# Shaping a minibinder for the epsilon subunit of CO dehydrogenase/acetyl-CoA synthase

The starting design is a 64-residue minibinder that lays two helices against its target, subunit epsilon of an archaeal CO dehydrogenase/acetyl-CoA synthase complex. All structures and binding effects described here come from computation, not experiment.

Target sequence: MHQWNLESVRLKVVKVSLGPTPWQLANVQGPRTAKVINNAKVVAARIKRKKNPILIVGPKITREVEGKKLIDYAIEIGKTGMTIVATAHVVKEFINAGFTNVISMGLSDISNRLRDPNWKGFKGEGKPELALYLGGLYYTQSQSLSALKHFSDVETISLDREYHPNADWSFPNLNPKEWKEAMDELVNLLKQ

Starting binder: DIIEILDFFLFFLEEIQEKLAEIMEDLEEGGNEEEFEIFQELYYRFYQIFQFVFYLHEYYRRNQ

Predicted starting complex, target first:
């Protein structure tokens, strides 16, 4: 005998249809906000310590700050051996800039893979322990960072000028000059 | 086949999410709070649809 309680069934249906979505919870700044990056050495140290770091780049990668193209920073980081993940439009910009070692994947897609404890990485090398973000649209990047903070063990770093409270590490609303100095130092540290 | 159709949907839904996020940034810069909230709601609904389609894609991929 396994007759369902009608009230129990209604509660499950109502709960699913009225409950908060994952992004509503994840996109709300909680008591744990991003640690502030106070120098590039912090970022370089995390990259060295964590397994299989990746750089996830978004549509703003083609922009310039203080005369420096964001895509050039991403390419310099990629040249140190870090896997770059980009959407199809962004991949074309890397190819046009002469860098072809980039994986094409959408931002929500890579976020879901990073949240999957059974994912073995792009080629079976193991799931990334660290994801860095550069040049994303604020609200898509914020959604991805929030999802990883709440539903994964992947550490996240936002390299954007703007503060991203949903990351584990973020710059604190740097002005363009301060940001360029930090990114120049980061690239220099990664080349060593 | 159904995996290819779902791949197309996932790609299309990513594009929609990006376009909505661009609109949200423009509306925020313009101080259009009411319109911003409307497009934020729309963004969340397409993100939720993406999650559902992603689950379906994984289901069919694993059972093929």
């Amino acid at each position: 005998m396994h007759q369902w309680n009608l009230e129990s069934v209604r509660l499950k249906v109502v709960k699913v249809s009225l409950g908060p979505t994952p992004w509503q919870l994840a996109n709300v700044q909680g008591p744990r906000t991003a640690k502030v990056i106070n120098n590039a050495k912090v970022v370089a140290a995390r990259i060295k310590r964590k397994k299989n770091p990746i750089l996830i780049v978004g549509p703003k990668i083609t922009r310039e700050v203080e005369g420096k193209k964001l895509i050039d920073y991403a390419i310099e980081i990629g040249k140190t051996g870090m896997t770059i993940v980009a959407t199809a439009h962004v991949v074309k910009e890397f190819i046009n800039a002469g860098f072809t070692n980039v994986i094409s994947m959408g931002l929500s897609d890579i976020s879901n893979r990073l949240r999957d404890p059974n994912w073995k990485g792009f080629k079976g090398e193991g799931k990334p322990e660290l994801a860095l973000y550069l040049g994303g649209l604020y609200y898509t990047q914020s959604q991805s960072l929030s999802a990883l903070k709440h539903f994964s063990d992947v550490e996240t770093i936002s390299l954007d000028r703007e503060y991203h409270p949903n990351a584990d590490w973020s710059f604190p609303n740097l002005n363009p000059k301060e940001w360029k100095e930090a990114m120049d130092e980061l690239v220099n540290l990664l080349k060593q | 086949d159904i995996i290819e159709i779902l791949d197309f949907f996932l790609f299309f839904l990513e594009e929609i999410q990006e376009k909505l996020a661009e609109i949200m940034e423009d509306l925020e810069e313009g101080g259009n709070e009411e319109e911003f909230e409307i497009f934020q709601e729309l963004y969340y609904r397409f993100y939720q649809i993406f999650q559902f389609v992603f689950y379906l894609h994984e289901y069919y991929r694993r059972n093929q």

On binder helix 1, E14 hydrogen-bonds to the backbone of target L107, S108 and D109, while E25 forms a salt bridge with target K60. Helix 2 sets aromatic side chains along the target, from Y139 and Q143 to D109 and N112.

Each mutant is built on, and compared with, the best design so far, called the template. Residues belong to the binder unless marked as the target's.

## The aromatic face and the end of helix 1

Problem: F54, on helix 2, rests against target D109 and N112. What consequence does F54L have for binding?

Solution: Predicted binding becomes much weaker, and the template stays. The mutant has no reliable placement on the target. Leucine probably cannot replace the broad surface of an aromatic ring.

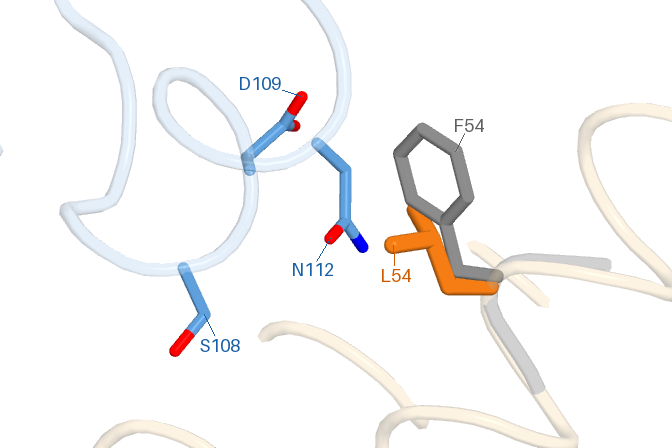
F54L beside target S108, D109 and N112, with the old side chain gray, the new one orange and target residues blue. Only one of the repeated predictions is pictured each time, with dashes for its possible hydrogen bonds; only those that persist from model to model count as bonds in the text.

Problem: E28, on helix 1, hydrogen-bonds to target Y139, and F54 lies on target D109 and N112. Is E28K+F54W good or bad for binding?

Solution: Good, by prediction, and this becomes the template. The binder shifts, and K28 has no steady partner. W54 keeps the old contacts, reaches target R113 and hydrogen-bonds to target D109. Its larger ring and NH donor plausibly help, though neither substitution is tested alone.

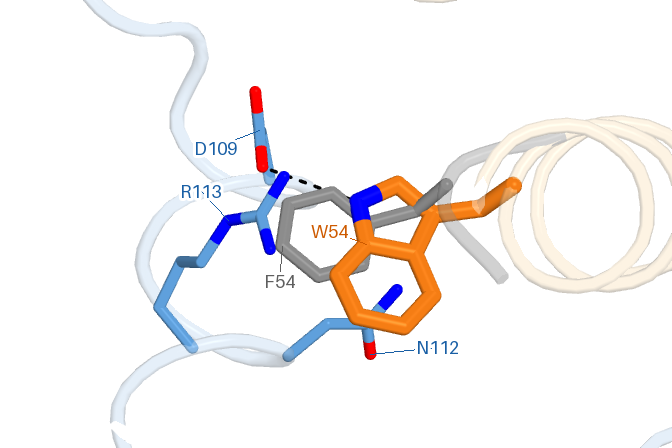
F54W with target D109, N112 and R113.

Problem: E15, on helix 1, touches and hydrogen-bonds to target H89. Y43, on helix 2, contacts target Y139 and T140. Would E15Y+Y43T make the binder better?

Solution: Probably not; it looks far worse and is dropped. No dependable pose emerges. Losing the glutamate's hydrogen bond, the tyrosine's bulk, or both could be responsible.

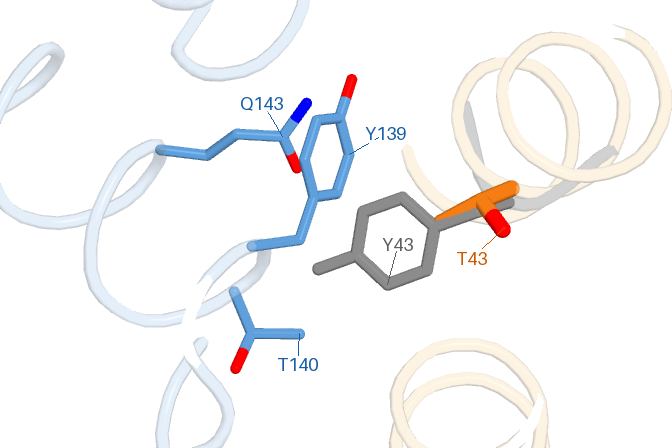
Y43T near target Y139, T140 and Q143.

Problem: E29, on helix 1, has no lasting contact with the target. What does E29D do to binding?

Solution: Predicted binding becomes stronger, and D29 joins the template. The shorter acid has no steady partner either, so direct contacts do not explain the gain. Elsewhere, Y47 gains a hydrogen bond to target Q143, and E25 and F36 replace Q40 and Y43 against target Y139.

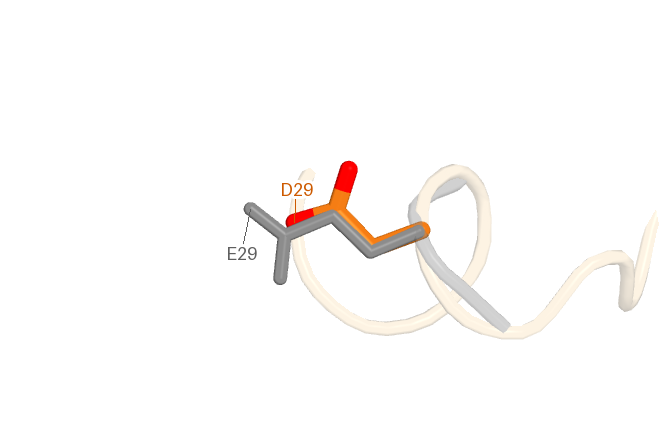
E29D, with no target residue near enough to draw.

## The surface between target L137 and S108

Problem: A21, on helix 1, sits against target L137 and T140. Y44, on helix 2, meets target P22 and W23. Is A21Y+Y44K good or bad for binding?

Solution: Very bad in the prediction, so the template stands. The binder cannot be placed with confidence. Tyrosine may crowd a site that fits alanine, and lysine may suit the target's rings poorly.

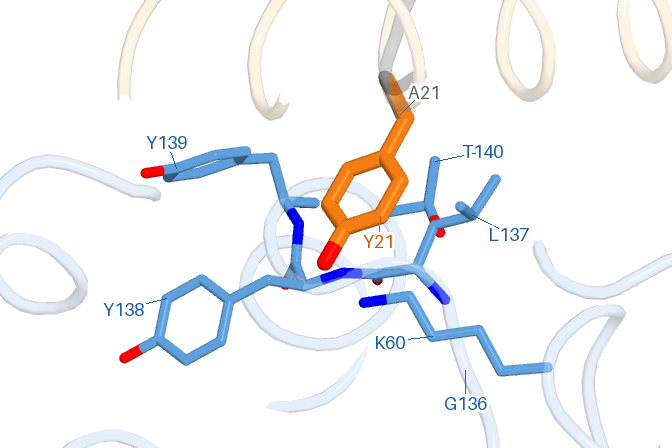
A21Y among target K60 and G136 through T140.

Problem: M24, on helix 1, touches target Y139, while F50, on helix 2, covers target S108 and D109. Would M24L+F50Y improve the binder?

Solution: Probably not; it looks much worse and is set aside. L24 still meets target Y139, and Y50 touches target S108 and hydrogen-bonds to the backbone of target D109. However, E14 loses its hold on target S108, and F11 leaves target H89. The added hydroxyl may disturb its neighbors, although L24 could also contribute.

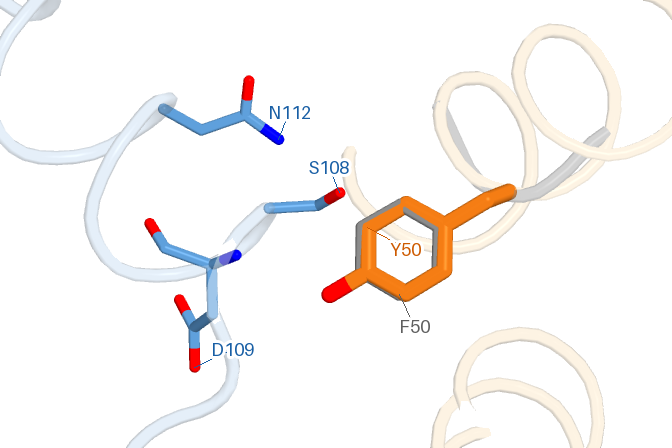
F50Y with target S108, D109 and N112.

Problem: Q40, on helix 2, leans on target W23. What consequence does Q40R have for binding?

Solution: Binding is predicted to weaken, so Q40 stays. Arginine contacts target P22 and Y139 instead. The hydrogen bonds from E14 to target L107 and from Y47 to target Q143 disappear, as does E25's contact with target Y139, suggesting that the longer side chain unsettles the fit.

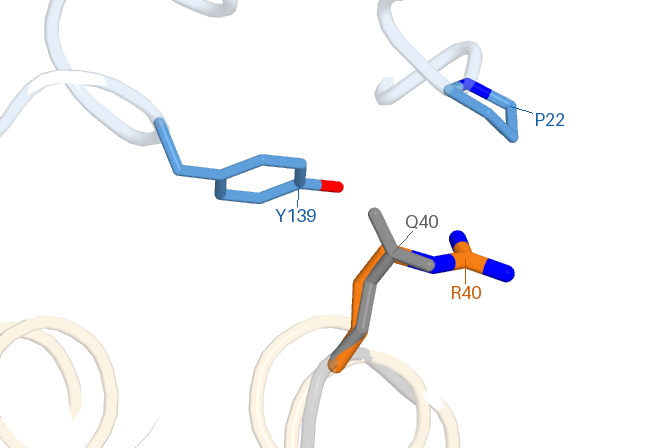
Q40R beside target P22 and Y139.

Problem: E14 hydrogen-bonds to the target backbone from L107 to D109, and Y47, on helix 2, to target Q143. Good or bad for binding: E14D+Y47F?

Solution: Bad, as modelled, and neither is kept. D14 only grazes target H89, G106 and L107, and F47 merely brushes target S108 and Q143, although Y43 picks up a hydrogen bond to the latter. Aspartate is probably too short to reach the backbone, and phenylalanine lacks the bonding hydroxyl.

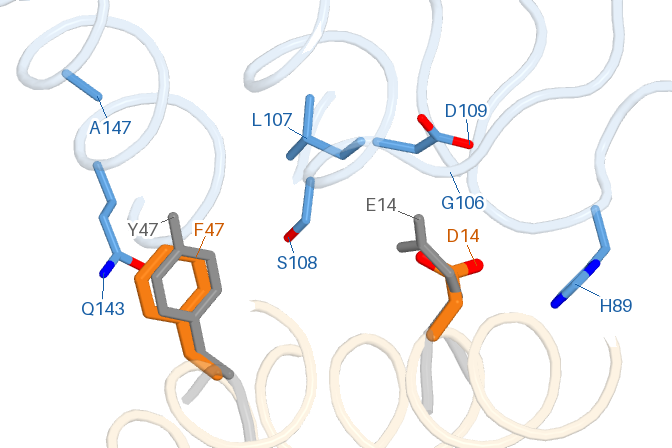
E14D+Y47F with target H89, G106 through D109, and Q143.

Problem: K28 lightly touches target N27 and Y139, and F50 lies over target S108 and D109. Would K28R+F50K make the binder better?

Solution: Probably not; it looks far worse and is discarded. No convincing complex forms in the model. Lysine might seem a natural partner for target D109, but ring packing may matter more here. The effect of R28 cannot be separated out.

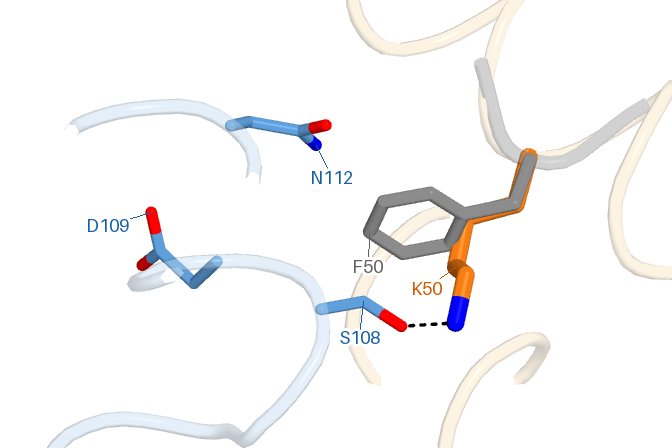
F50K near target S108, D109 and N112.

Problem: Q51, on helix 2, hydrogen-bonds to target N112. How does Q51L affect binding?

Solution: Computed binding becomes much weaker, so Q51 remains. Leucine scarcely reaches target N112 and R115, the binder shifts, and Y43 takes over from Y47 in bonding to target Q143. The glutamine amide likely helps position the helix through a bond that leucine cannot make.

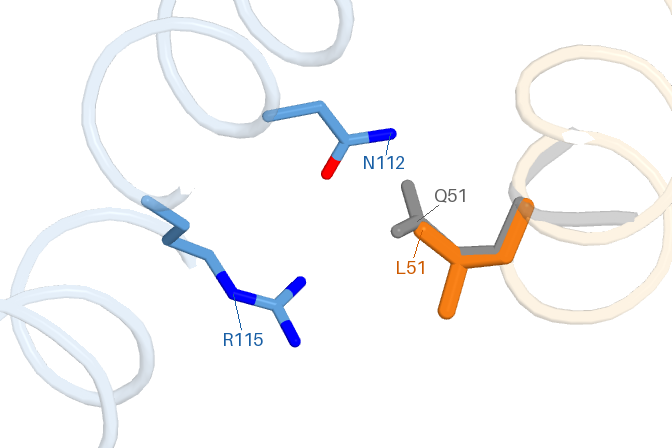
Q51L with target N112 and R115.

Problem: Q40 contacts target W23, and F50 contacts target S108 and D109. Is Q40M+F50L good or bad for binding?

Solution: Very bad, by prediction, and the template is unchanged. M40 finds no stable contact, and L50 retains only target S108. The binder moves, F11 and E15 stop packing against target H89, and Q17 loses its hydrogen bond to target S108. This again suggests a preference for F50, though each of its replacements comes with another substitution.

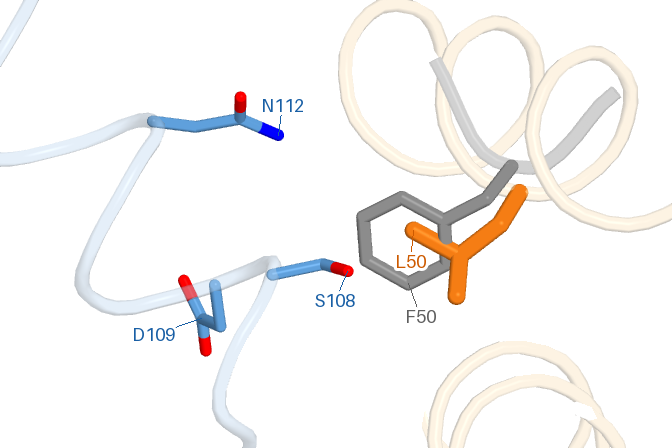
F50L beside target S108, D109 and N112.

## Around target L137, Y139 and W23

Problem: The methyl group of A21 nestles against target L137 and T140. Would A21L make the binder better?

Solution: Probably not; it looks much worse and is not kept. The pose becomes uncertain. This lone substitution, consistent with the earlier tyrosine mutant, suggests there is too little room for a large side chain, even a hydrophobic one.

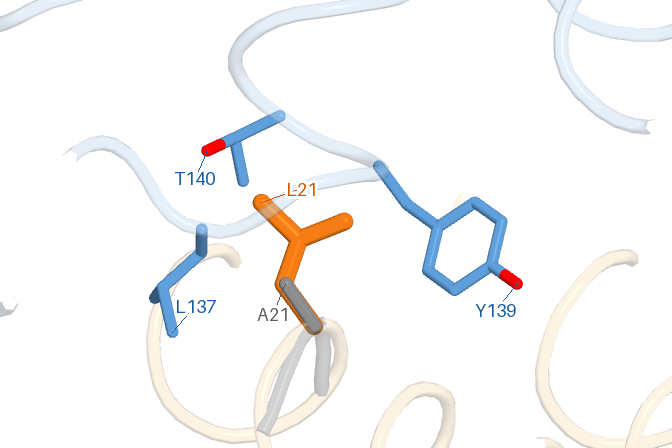
A21L with target L137, Y139 and T140.

Problem: M24 rests on target Y139, and Y44 on target P22 and W23. What consequence does M24D+Y44W have for binding?

Solution: Binding is expected to be far weaker, and the template holds. There is no trustworthy pose to inspect. Aspartate puts a charge where a nonpolar chain met a ring, and tryptophan may be too bulky; either could account for the loss.

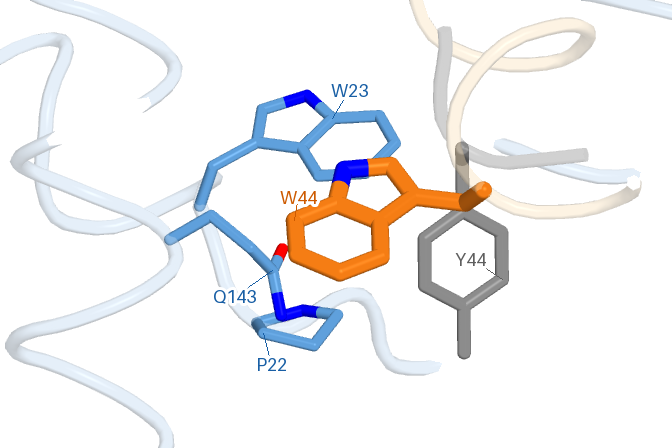
Y44W near target P22, W23 and Q143.

Problem: M24 meets target Y139, while Y47 touches and hydrogen-bonds to target Q143. Good or bad for binding: M24F+Y47L?

Solution: Very bad in the model, so both are dropped. The binder finds no well-defined position. A rigid ring may fit less easily than flexible methionine, and leucine gives up both the ring and the hydroxyl of Y47.

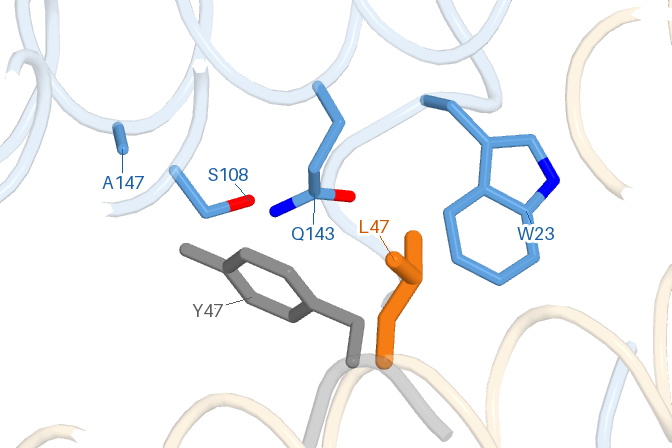
Y47L with target W23, S108, Q143 and A147.

Problem: A21 touches target L137 and T140, and its helix 1 neighbor E22 also touches target L137. Would A21G+E22F improve the binder?

Solution: Probably, yes, and this mutant becomes the template. G21 only skims the surface, F22 lies against target P59 and L137, and K28 settles onto target Y139. Phenylalanine plausibly suits that nonpolar patch better than glutamate, and glycine avoids crowding, but their separate effects are unknown.

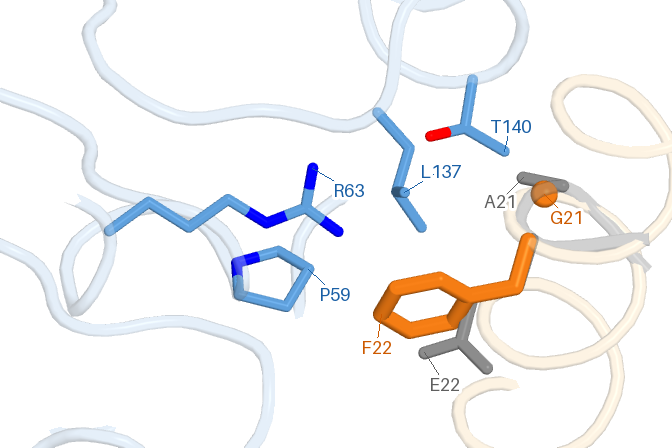
A21G+E22F with target P59, R63, L137 and T140.

## The glutamates of helix 1

Problem: E14 hydrogen-bonds to the target backbone at L107 to D109. E25 pairs with target K60 and bonds to the backbone of target Y138. What does E14H+E25K do to binding?

Solution: Predicted binding becomes much weaker, and both glutamates stay. The mutant has no reliable pose. Histidine probably cannot reproduce a carboxylate's backbone bonds, and lysine would bring a like charge toward target K60.

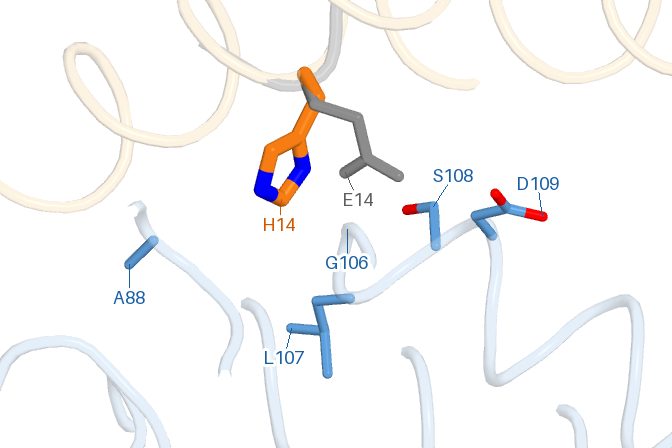
E14H beside target A88 and G106 through D109.

Problem: Besides its bonds to target K60 and Y138, E25 lies along target L137 and Y139. Is E25N good or bad for binding?

Solution: Very bad, as computed, and the template is retained. The binder's placement is again unclear. Asparagine is polar but shorter and neutral, so this site likely needs glutamate's charge, its reach, or both.

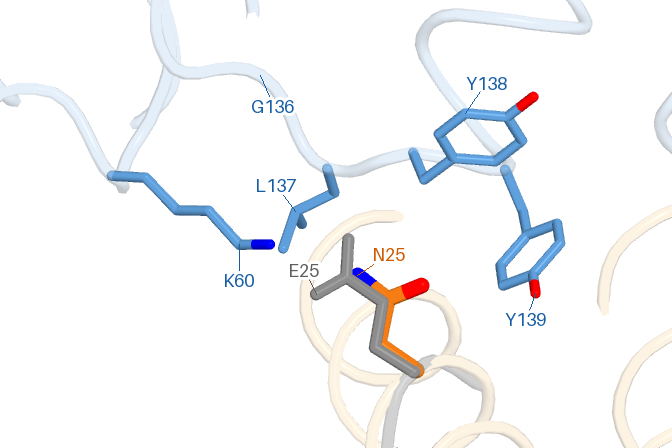
E25N with target K60 and G136 through Y139.

## The whole interface

The best design carries A21G+E22F+E28K+E29D+F54W. It is predicted to be far better than the starting design, and its interface is modelled with confidence.

Final binder: DIIEILDFFLFFLEEIQEKLGFIMEDLKDGGNEEEFEIFQELYYRFYQIFQFVWYLHEYYRRNQ

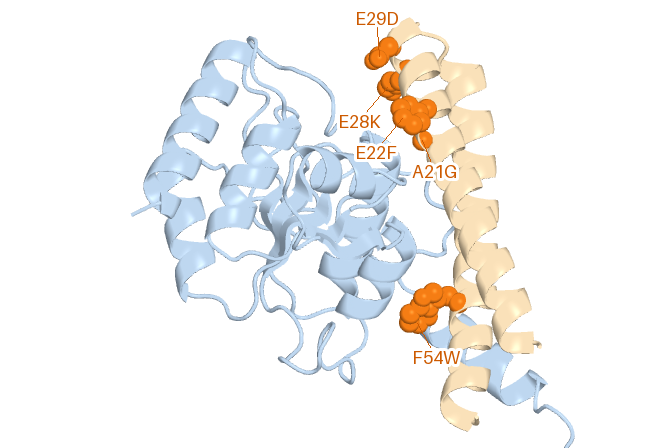
The final complex, with the target pale blue, the binder pale orange and side chains that differ from the start as orange spheres.

On helix 1, the predictions favor glutamate at 14, reaching the target backbone at L107 to D109, and at 25, pairing with target K60. Between them, they favor a very small residue at 21 and, in combination with G21, phenylalanine at 22 against target P59 and L137. Methionine at 24 appears to suit target Y139. Aspartate is preferred to glutamate at 29, for no evident reason.

On helix 2, they favor an aromatic ring at 54, where tryptophan can also bond to target D109, and glutamine at 51 and 40, facing target N112 and W23 respectively. F50 and the tyrosines at 43, 44 and 47 look worth keeping, although that evidence, like that for E14 and M24, comes only from paired substitutions.

The predictions argue against bulk at 21, arginine at 40, leucine at 51 or 54, and shortening or removing the acids at 14 and 25.